User: A lone tryptophan sits among the arginines of this site on a bacterial GIY-YIG domain-containing protein, and the binder is an antibody Fv.

Target: MVRQRSWSVYLVRCGDGALYTGITTDVSRRFAQHQQNGGKGAKYLRGKGPLQIVFKKEIGRRGLALRIERKIKRLSKGRKEELIEQDDMIKHMVTQAKEEPGSLACRA

Starting design: VH: QITLKESGPTLVKPTQTLTLTCTVSGFSLDSYNVDWIRQPPGKALEWLGVIHGDGLTYYNAAFMSRLTITKDNSKNQVVLTMNNMDPVDTATYYCAREQEVQGPLDYWGQGTLVTVSS VL: DIQMTQSPSSLSASVGDRVTITCKASQDILSVLAWYQQKPGKAPKLLIYDASSRYTGVPDRFSGSGYGTDFTFTISSLQPEDIATYFCQQDDDVPQTFGQGTKLEIK

Advisor: That tryptophan is W7, on a strand. Target residues carry no prefix, while H: and L: mark the antibody's heavy and light chains, each numbered sequentially. All the structures and binding effects here are computed predictions, with no laboratory measurement behind them. Each trial is compared with the working design, the best one so far.

User: H:E100, in CDR-H3, rests against W7. What does H:E100N do?

Advisor: It is predicted to impair binding severely, and no reliable pose emerges. Asparagine is shorter and uncharged, so reach, charge or both may matter here.

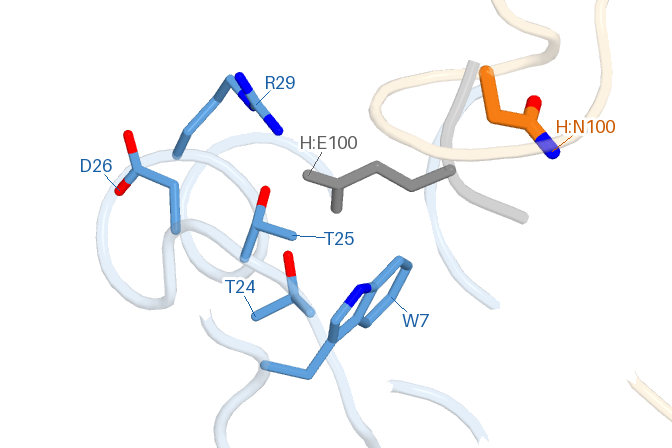
H:E100N is overlaid on the earlier pose, old side chain gray and new orange, with target residues including W7, T25 and R29 in blue. Each close-up shows one of several predicted models, with close polar atoms joined by dashes; only those that persist from model to model count as bonds in the text.

User: In CDR-H2, H:H52 hydrogen-bonds to R5 and lies against R5 and T25. How does H:H52L fare?

Advisor: It ranks far worse, and the antibody cannot be placed with confidence. Leucine offers bulk but no side-chain hydrogen bond, which suggests that histidine's polar ring is useful.

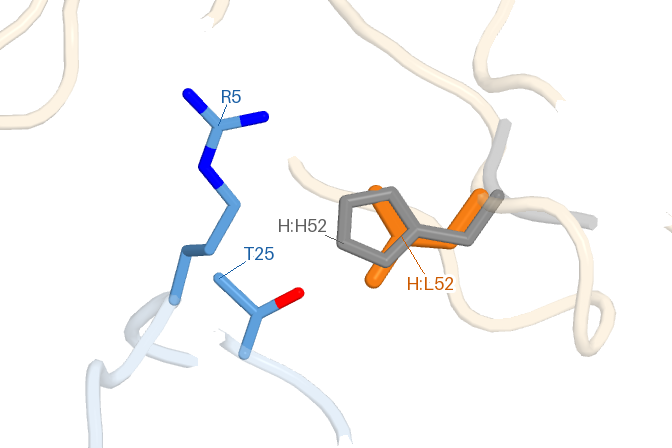
H:H52L is superimposed on the earlier pose beside R5 and T25.

User: H:Q99, in CDR-H3, has no consistent contact with the target. What about H:Q99D?

Advisor: The calculation favors it, and it enters the working design. The aspartate has no steady partner either, but H:S31 now touches K40 and H:H52 gains a hydrogen bond to T25. Extra negative charge may suit this basic surface, though no direct contact explains the gain.

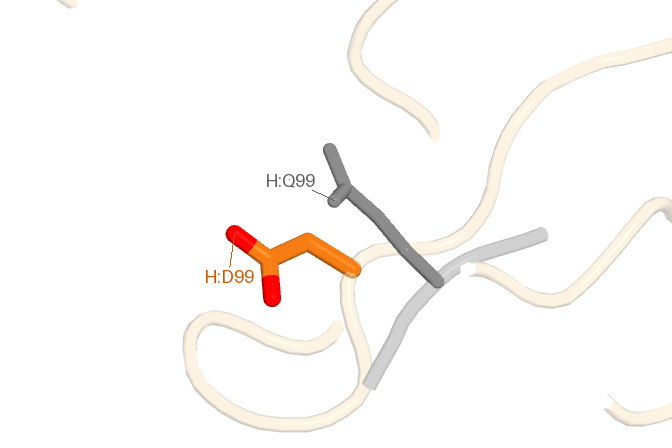
H:Q99D is shown with no target residue near enough to draw.

User: Further along that loop, H:V101 grazes R30 and R62, and H:Q102 grazes R62. What comes of H:V101G + H:Q102N?

Advisor: The pair ranks worse. The glycine only skims R62, H:N102 makes a backbone hydrogen bond with R62, and framework residue H:M64 meets M1. These contacts do not explain the decline; glycine may loosen the loop, but neither replacement is tested alone.

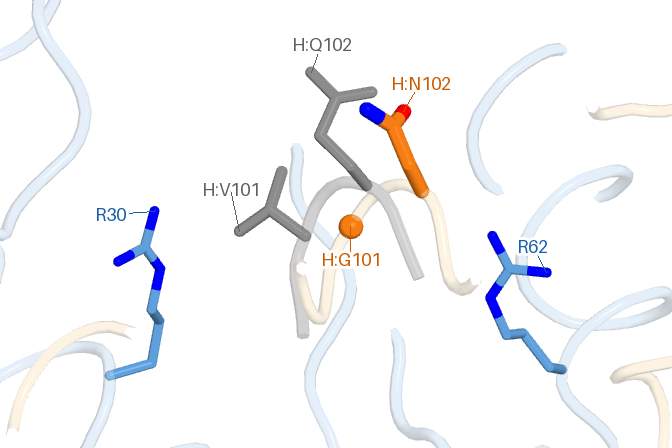
H:V101G + H:Q102N appears with R30 and R62.

User: H:G53 in CDR-H2 brushes R29. L:D92 in CDR-L3 packs and forms a salt bridge with R61, and hydrogen-bonds to the backbone of R62 and G63. And H:G53Y + L:D92A?

Advisor: This is strongly disfavored, leaving no trustworthy pose. Alanine removes a well-connected carboxylate, and tyrosine may crowd R29. Either could be responsible.

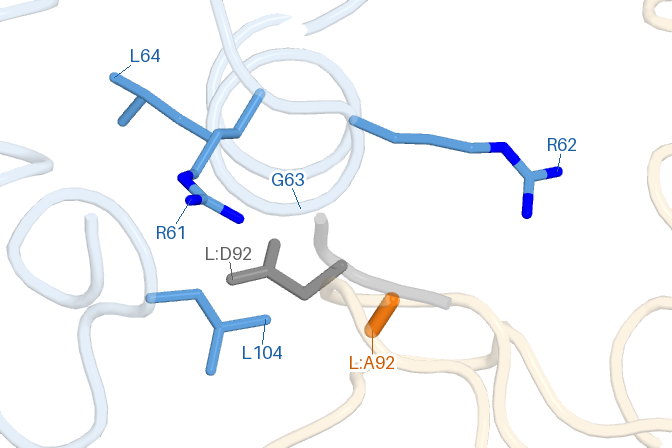
L:D92A is shown among R61, R62, G63 and L64.

User: In the working design, H:E100 packs against W7 and T25, hydrogen-bonds to T24 and T25, and forms a salt bridge with R29. What happens with H:E100W?

Advisor: It is expected to hurt badly, and the complex has no dependable arrangement. The large ring probably fits poorly, and it cannot reproduce glutamate's polar network.

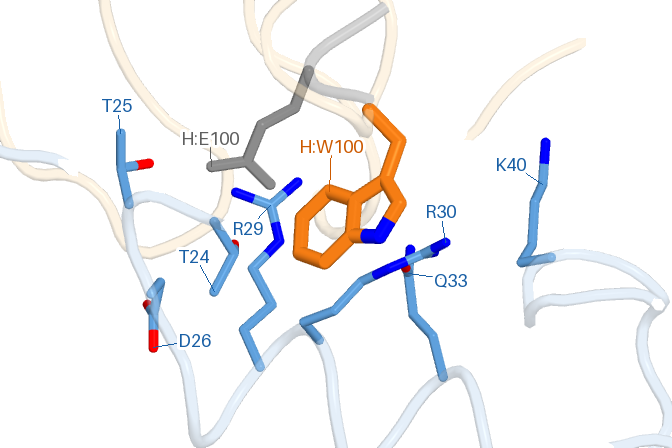
H:E100W is drawn with neighbors including T24, T25 and R29.

User: H:H52 hydrogen-bonds to R5 and T25, while L:D28 in CDR-L1 just reaches R61 and G102. How does H:H52E + L:D28W compare?

Advisor: Far worse in the ranking, with the binding geometry unresolved. The two effects cannot be separated, though losing the histidine is a plausible cause, given the leucine result.

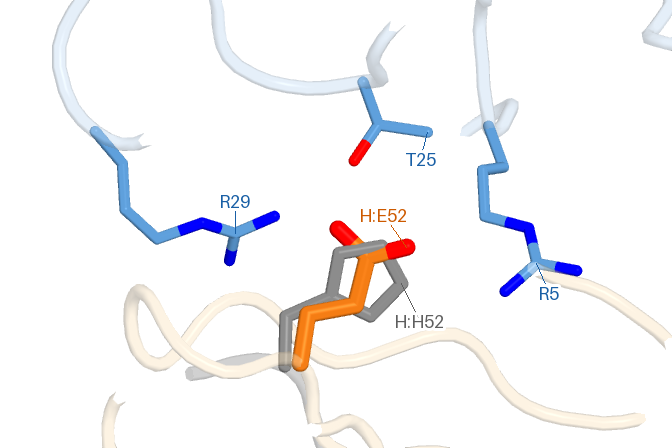
H:H52E is laid onto the earlier pose near R5, T25 and R29.

User: With H:E100 engaging W7, T24, T25 and R29, what does H:E100N do in the current working design?

Advisor: Again the calculation heavily disfavors it and settles on no reliable pose. An amide can hydrogen-bond, but it cannot form the salt bridge to R29, which may be the important loss.

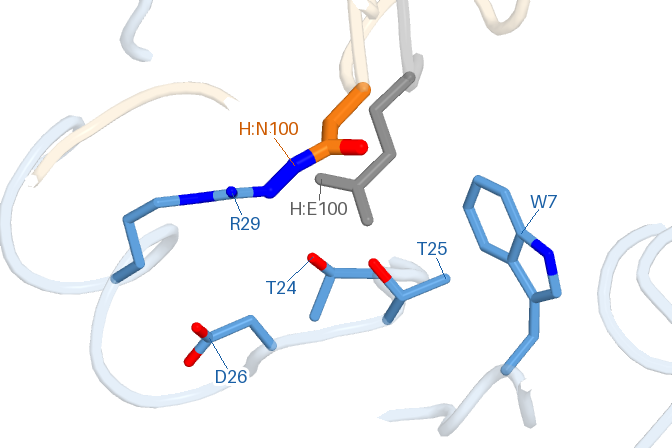
H:E100N appears beside W7, T24, T25, D26 and R29.

User: And H:E100T, starting from those same contacts?

Advisor: The modelled interface deteriorates, though less drastically. Threonine makes only glancing contact with W7, T24, T25, R29 and Q33. Short and neutral, it seems unable to take over glutamate's bonds.

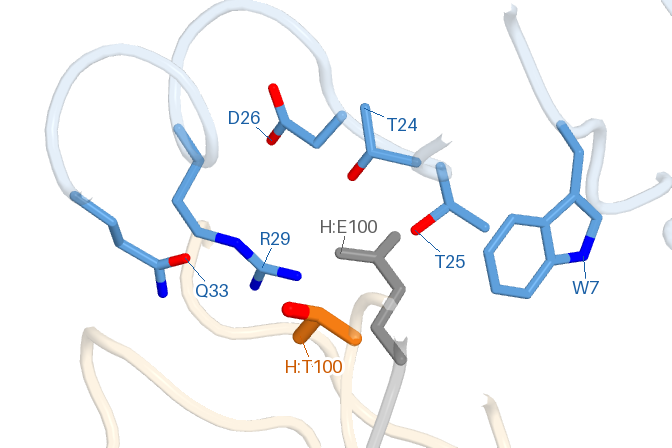
H:E100T is shown with W7, T24, T25, R29 and Q33.

User: L:L30, in CDR-L1, lies against G63 and R67 on a helix. What is the effect of L:L30K?

Advisor: Predicted binding suffers greatly, and the antibody's placement becomes uncertain. A positive lysine next to R67 is likely to be repelled.

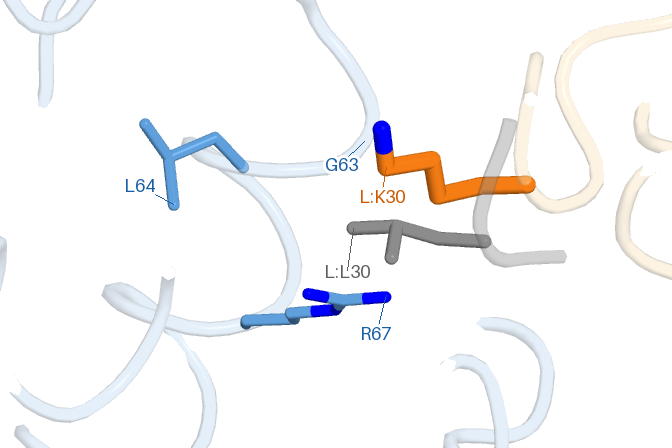
L:L30K is drawn next to G63, L64 and R67.

User: H:E98, in CDR-H3, forms a salt bridge with R5. Where does H:E98K rank?

Advisor: Far below the working design, without a credible pose. Reversing the charge presumably turns attraction to R5 into repulsion.

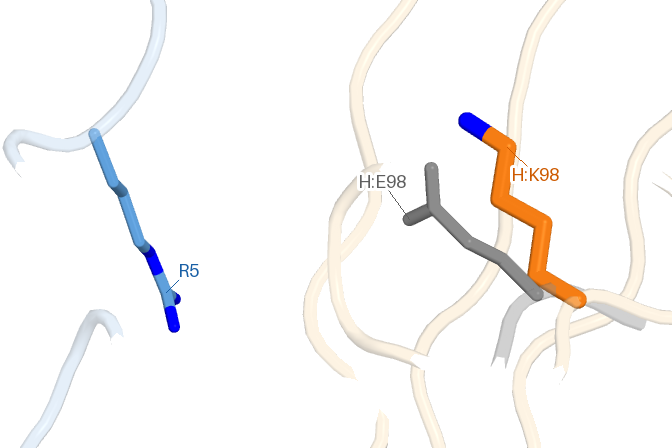
H:E98K is shown beside R5.

User: H:G53 lightly touches R29, and H:D54 forms a salt bridge with R29 while sitting near the like-charged D26. What about H:G53V + H:D54E?

Advisor: The modelled interface improves greatly, and both replacements join the working design. Valine packs against R29, while glutamate keeps the salt bridge and touches D26 despite their shared charge. H:L56 gains contact with R3, and H:H52 loses its hydrogen bond to T25. A snugger fit around R29 may explain the gain, but neither replacement can be credited alone.

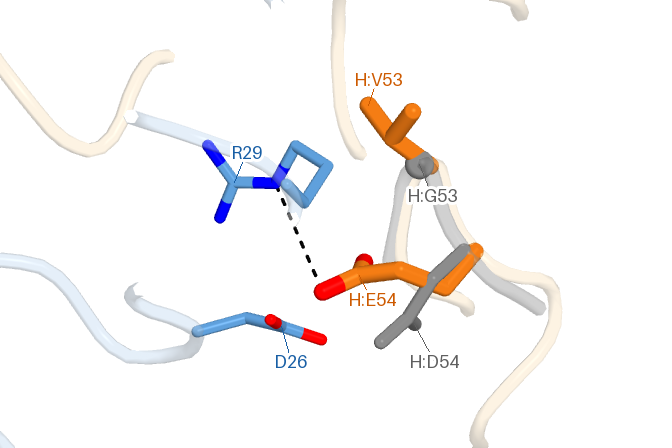
H:G53V + H:D54E appears with D26 and R29.

User: H:D30 in CDR-H1 skims Q33, and H:Y58 in CDR-H2 lies along R3, Q4 and R5. How does H:D30F + H:Y58A do?

Advisor: The pair is expected to hurt considerably, and no pose is convincing. Stripping the tyrosine ring from the target's N-terminal loop is a likely cause, although the phenylalanine may contribute.

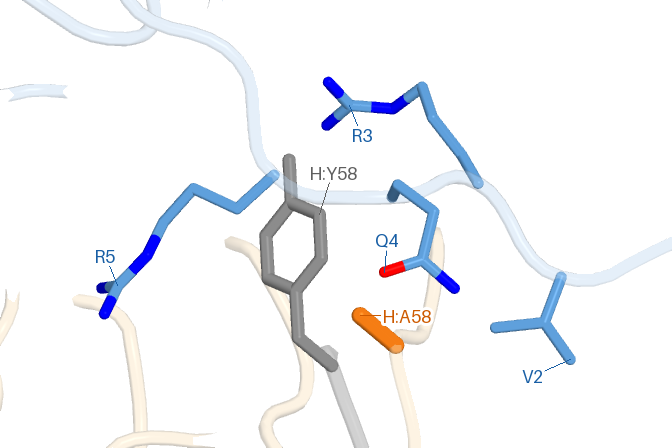
H:Y58A is drawn alongside V2, R3, Q4 and R5.

User: L:D93, in CDR-L3, has only marginal contact with Q4 and R5. What follows from L:D93T?

Advisor: The ranking is essentially unchanged, so the working design keeps aspartate. Threonine grazes Q4, and contacts shift elsewhere: L:L30 trades R67 for L64, L:V94 replaces H:M64 against V2, and R62 loses a salt bridge with L:D91 but gains a backbone hydrogen bond with H:E100. These shifts may roughly cancel.

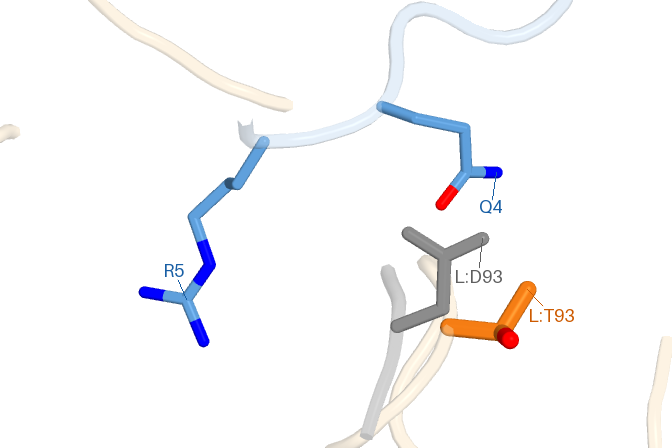
L:D93T is shown near Q4 and R5.

User: H:E100 now packs against W7 and T24, hydrogen-bonds to T24 and T25, and pairs with R29. What does H:E100T do in this setting?

Advisor: It ranks far worse. Threonine scarcely reaches W7, and H:L56 loses R3. New hydrogen bonds from H:H52 to T25 and from H:Q102 to R62 apparently cannot make up for glutamate's network.

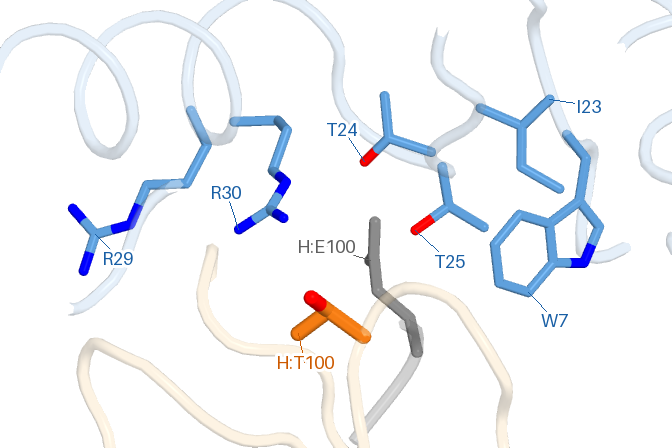
H:E100T appears with neighbors including W7, T24, T25 and R29.

User: L:L30 still rests on G63 and R67. How about L:L30D?

Advisor: This is predicted to improve binding and is carried into the working design. Aspartate stays against G63 and forms salt bridges with R67 and R70. L:D28 also pairs with R67, and H:S31 gains a backbone hydrogen bond with K40. Together with the lysine trial, this suggests that the helix prefers an acidic partner.

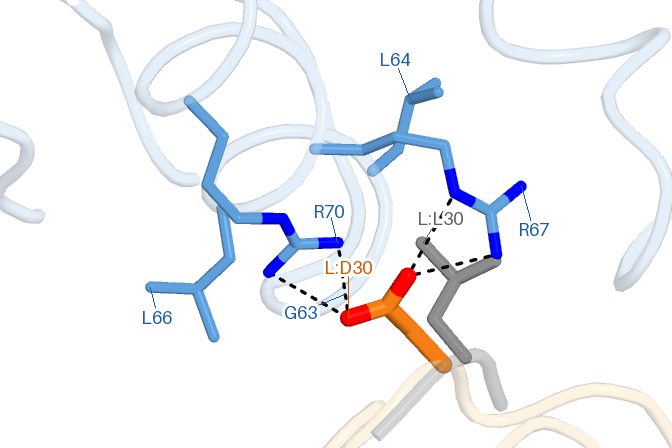
L:L30D is drawn with helix residues including G63, R67 and R70.

User: H:H52 retains its hydrogen bond to R5 and its packing against R5 and T25. What does H:H52K give?

Advisor: A steep fall in rank, with no well-defined pose. Lysine may repel R5, but leucine and the variant containing glutamate also fare badly, so histidine's shape and hydrogen bonding probably matter beyond charge.

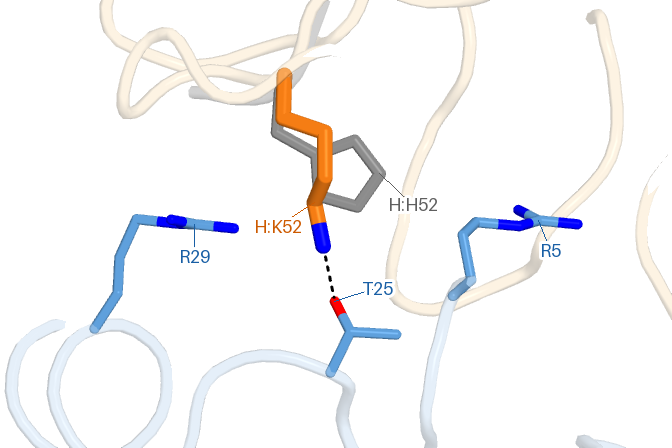
H:H52K is shown with R5, T25 and R29.

User: H:D99 now has a salt bridge with K40. What happens with H:D99T?

Advisor: The modelled interface deteriorates sharply. Threonine finds no lasting partner, H:Y32 loses K40, and H:E54 loses its salt bridge with R29. H:S31 changes how it bonds to K40, while H:D30 gains a backbone hydrogen bond with R29 and H:Q102 meets W7. Since aspartate outranks both glutamine and threonine, its charge probably helps hold this region in place.

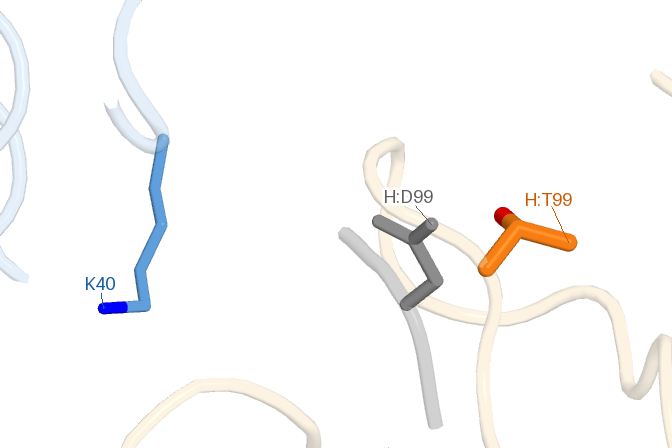
H:D99T appears beside K40.

User: Which design is best overall?

Advisor: The one carrying H:G53V + H:D54E + H:Q99D + L:L30D. It ranks far better than the start, and its interface is predicted with confidence.

Final design: VH: QITLKESGPTLVKPTQTLTLTCTVSGFSLDSYNVDWIRQPPGKALEWLGVIHVEGLTYYNAAFMSRLTITKDNSKNQVVLTMNNMDPVDTATYYCAREDEVQGPLDYWGQGTLVTVSS VL: DIQMTQSPSSLSASVGDRVTITCKASQDIDSVLAWYQQKPGKAPKLLIYDASSRYTGVPDRFSGSGYGTDFTFTISSLQPEDIATYFCQQDDDVPQTFGQGTKLEIK

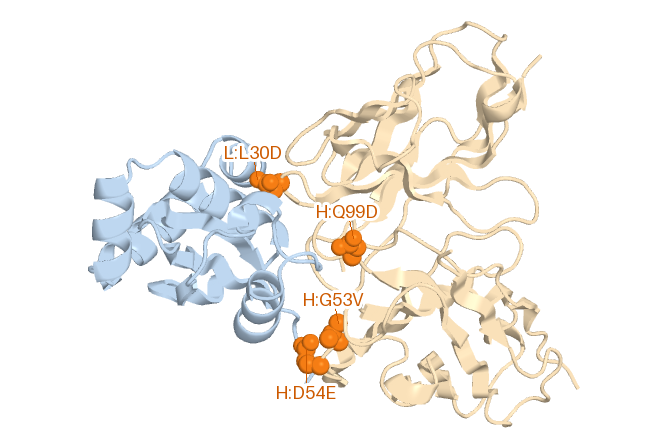
The whole final complex shows the target in pale blue, the binder in pale orange and the side chains that differ from the start as orange spheres.

User: What does this target want from a binder?

Advisor: The predictions favor acidic side chains placed against its basic residues. On the heavy chain, H:E98 meets R5, H:D99 meets K40, and H:E54 and H:E100 meet R29. H:E100 seems to need both length and charge, since it also reaches W7 and T24. On the light chain, L:D30 pairs with R67 and R70. L:D50, L:D91 and L:D92 pair with R62, R5 and R61 respectively, though no trial isolates them.

They also favor close fit in CDR-H2, especially histidine at H:52 against R5 and T25. A compact hydrophobic side chain at H:53 and an aromatic ring at H:58 look useful too, on the evidence of paired replacements only.

The predictions argue against lysine at H:52, H:98 or L:30, against neutral substitutes for H:D99 or H:E100, and against giving up H:H52, even where an acid might seem a natural match for a nearby arginine.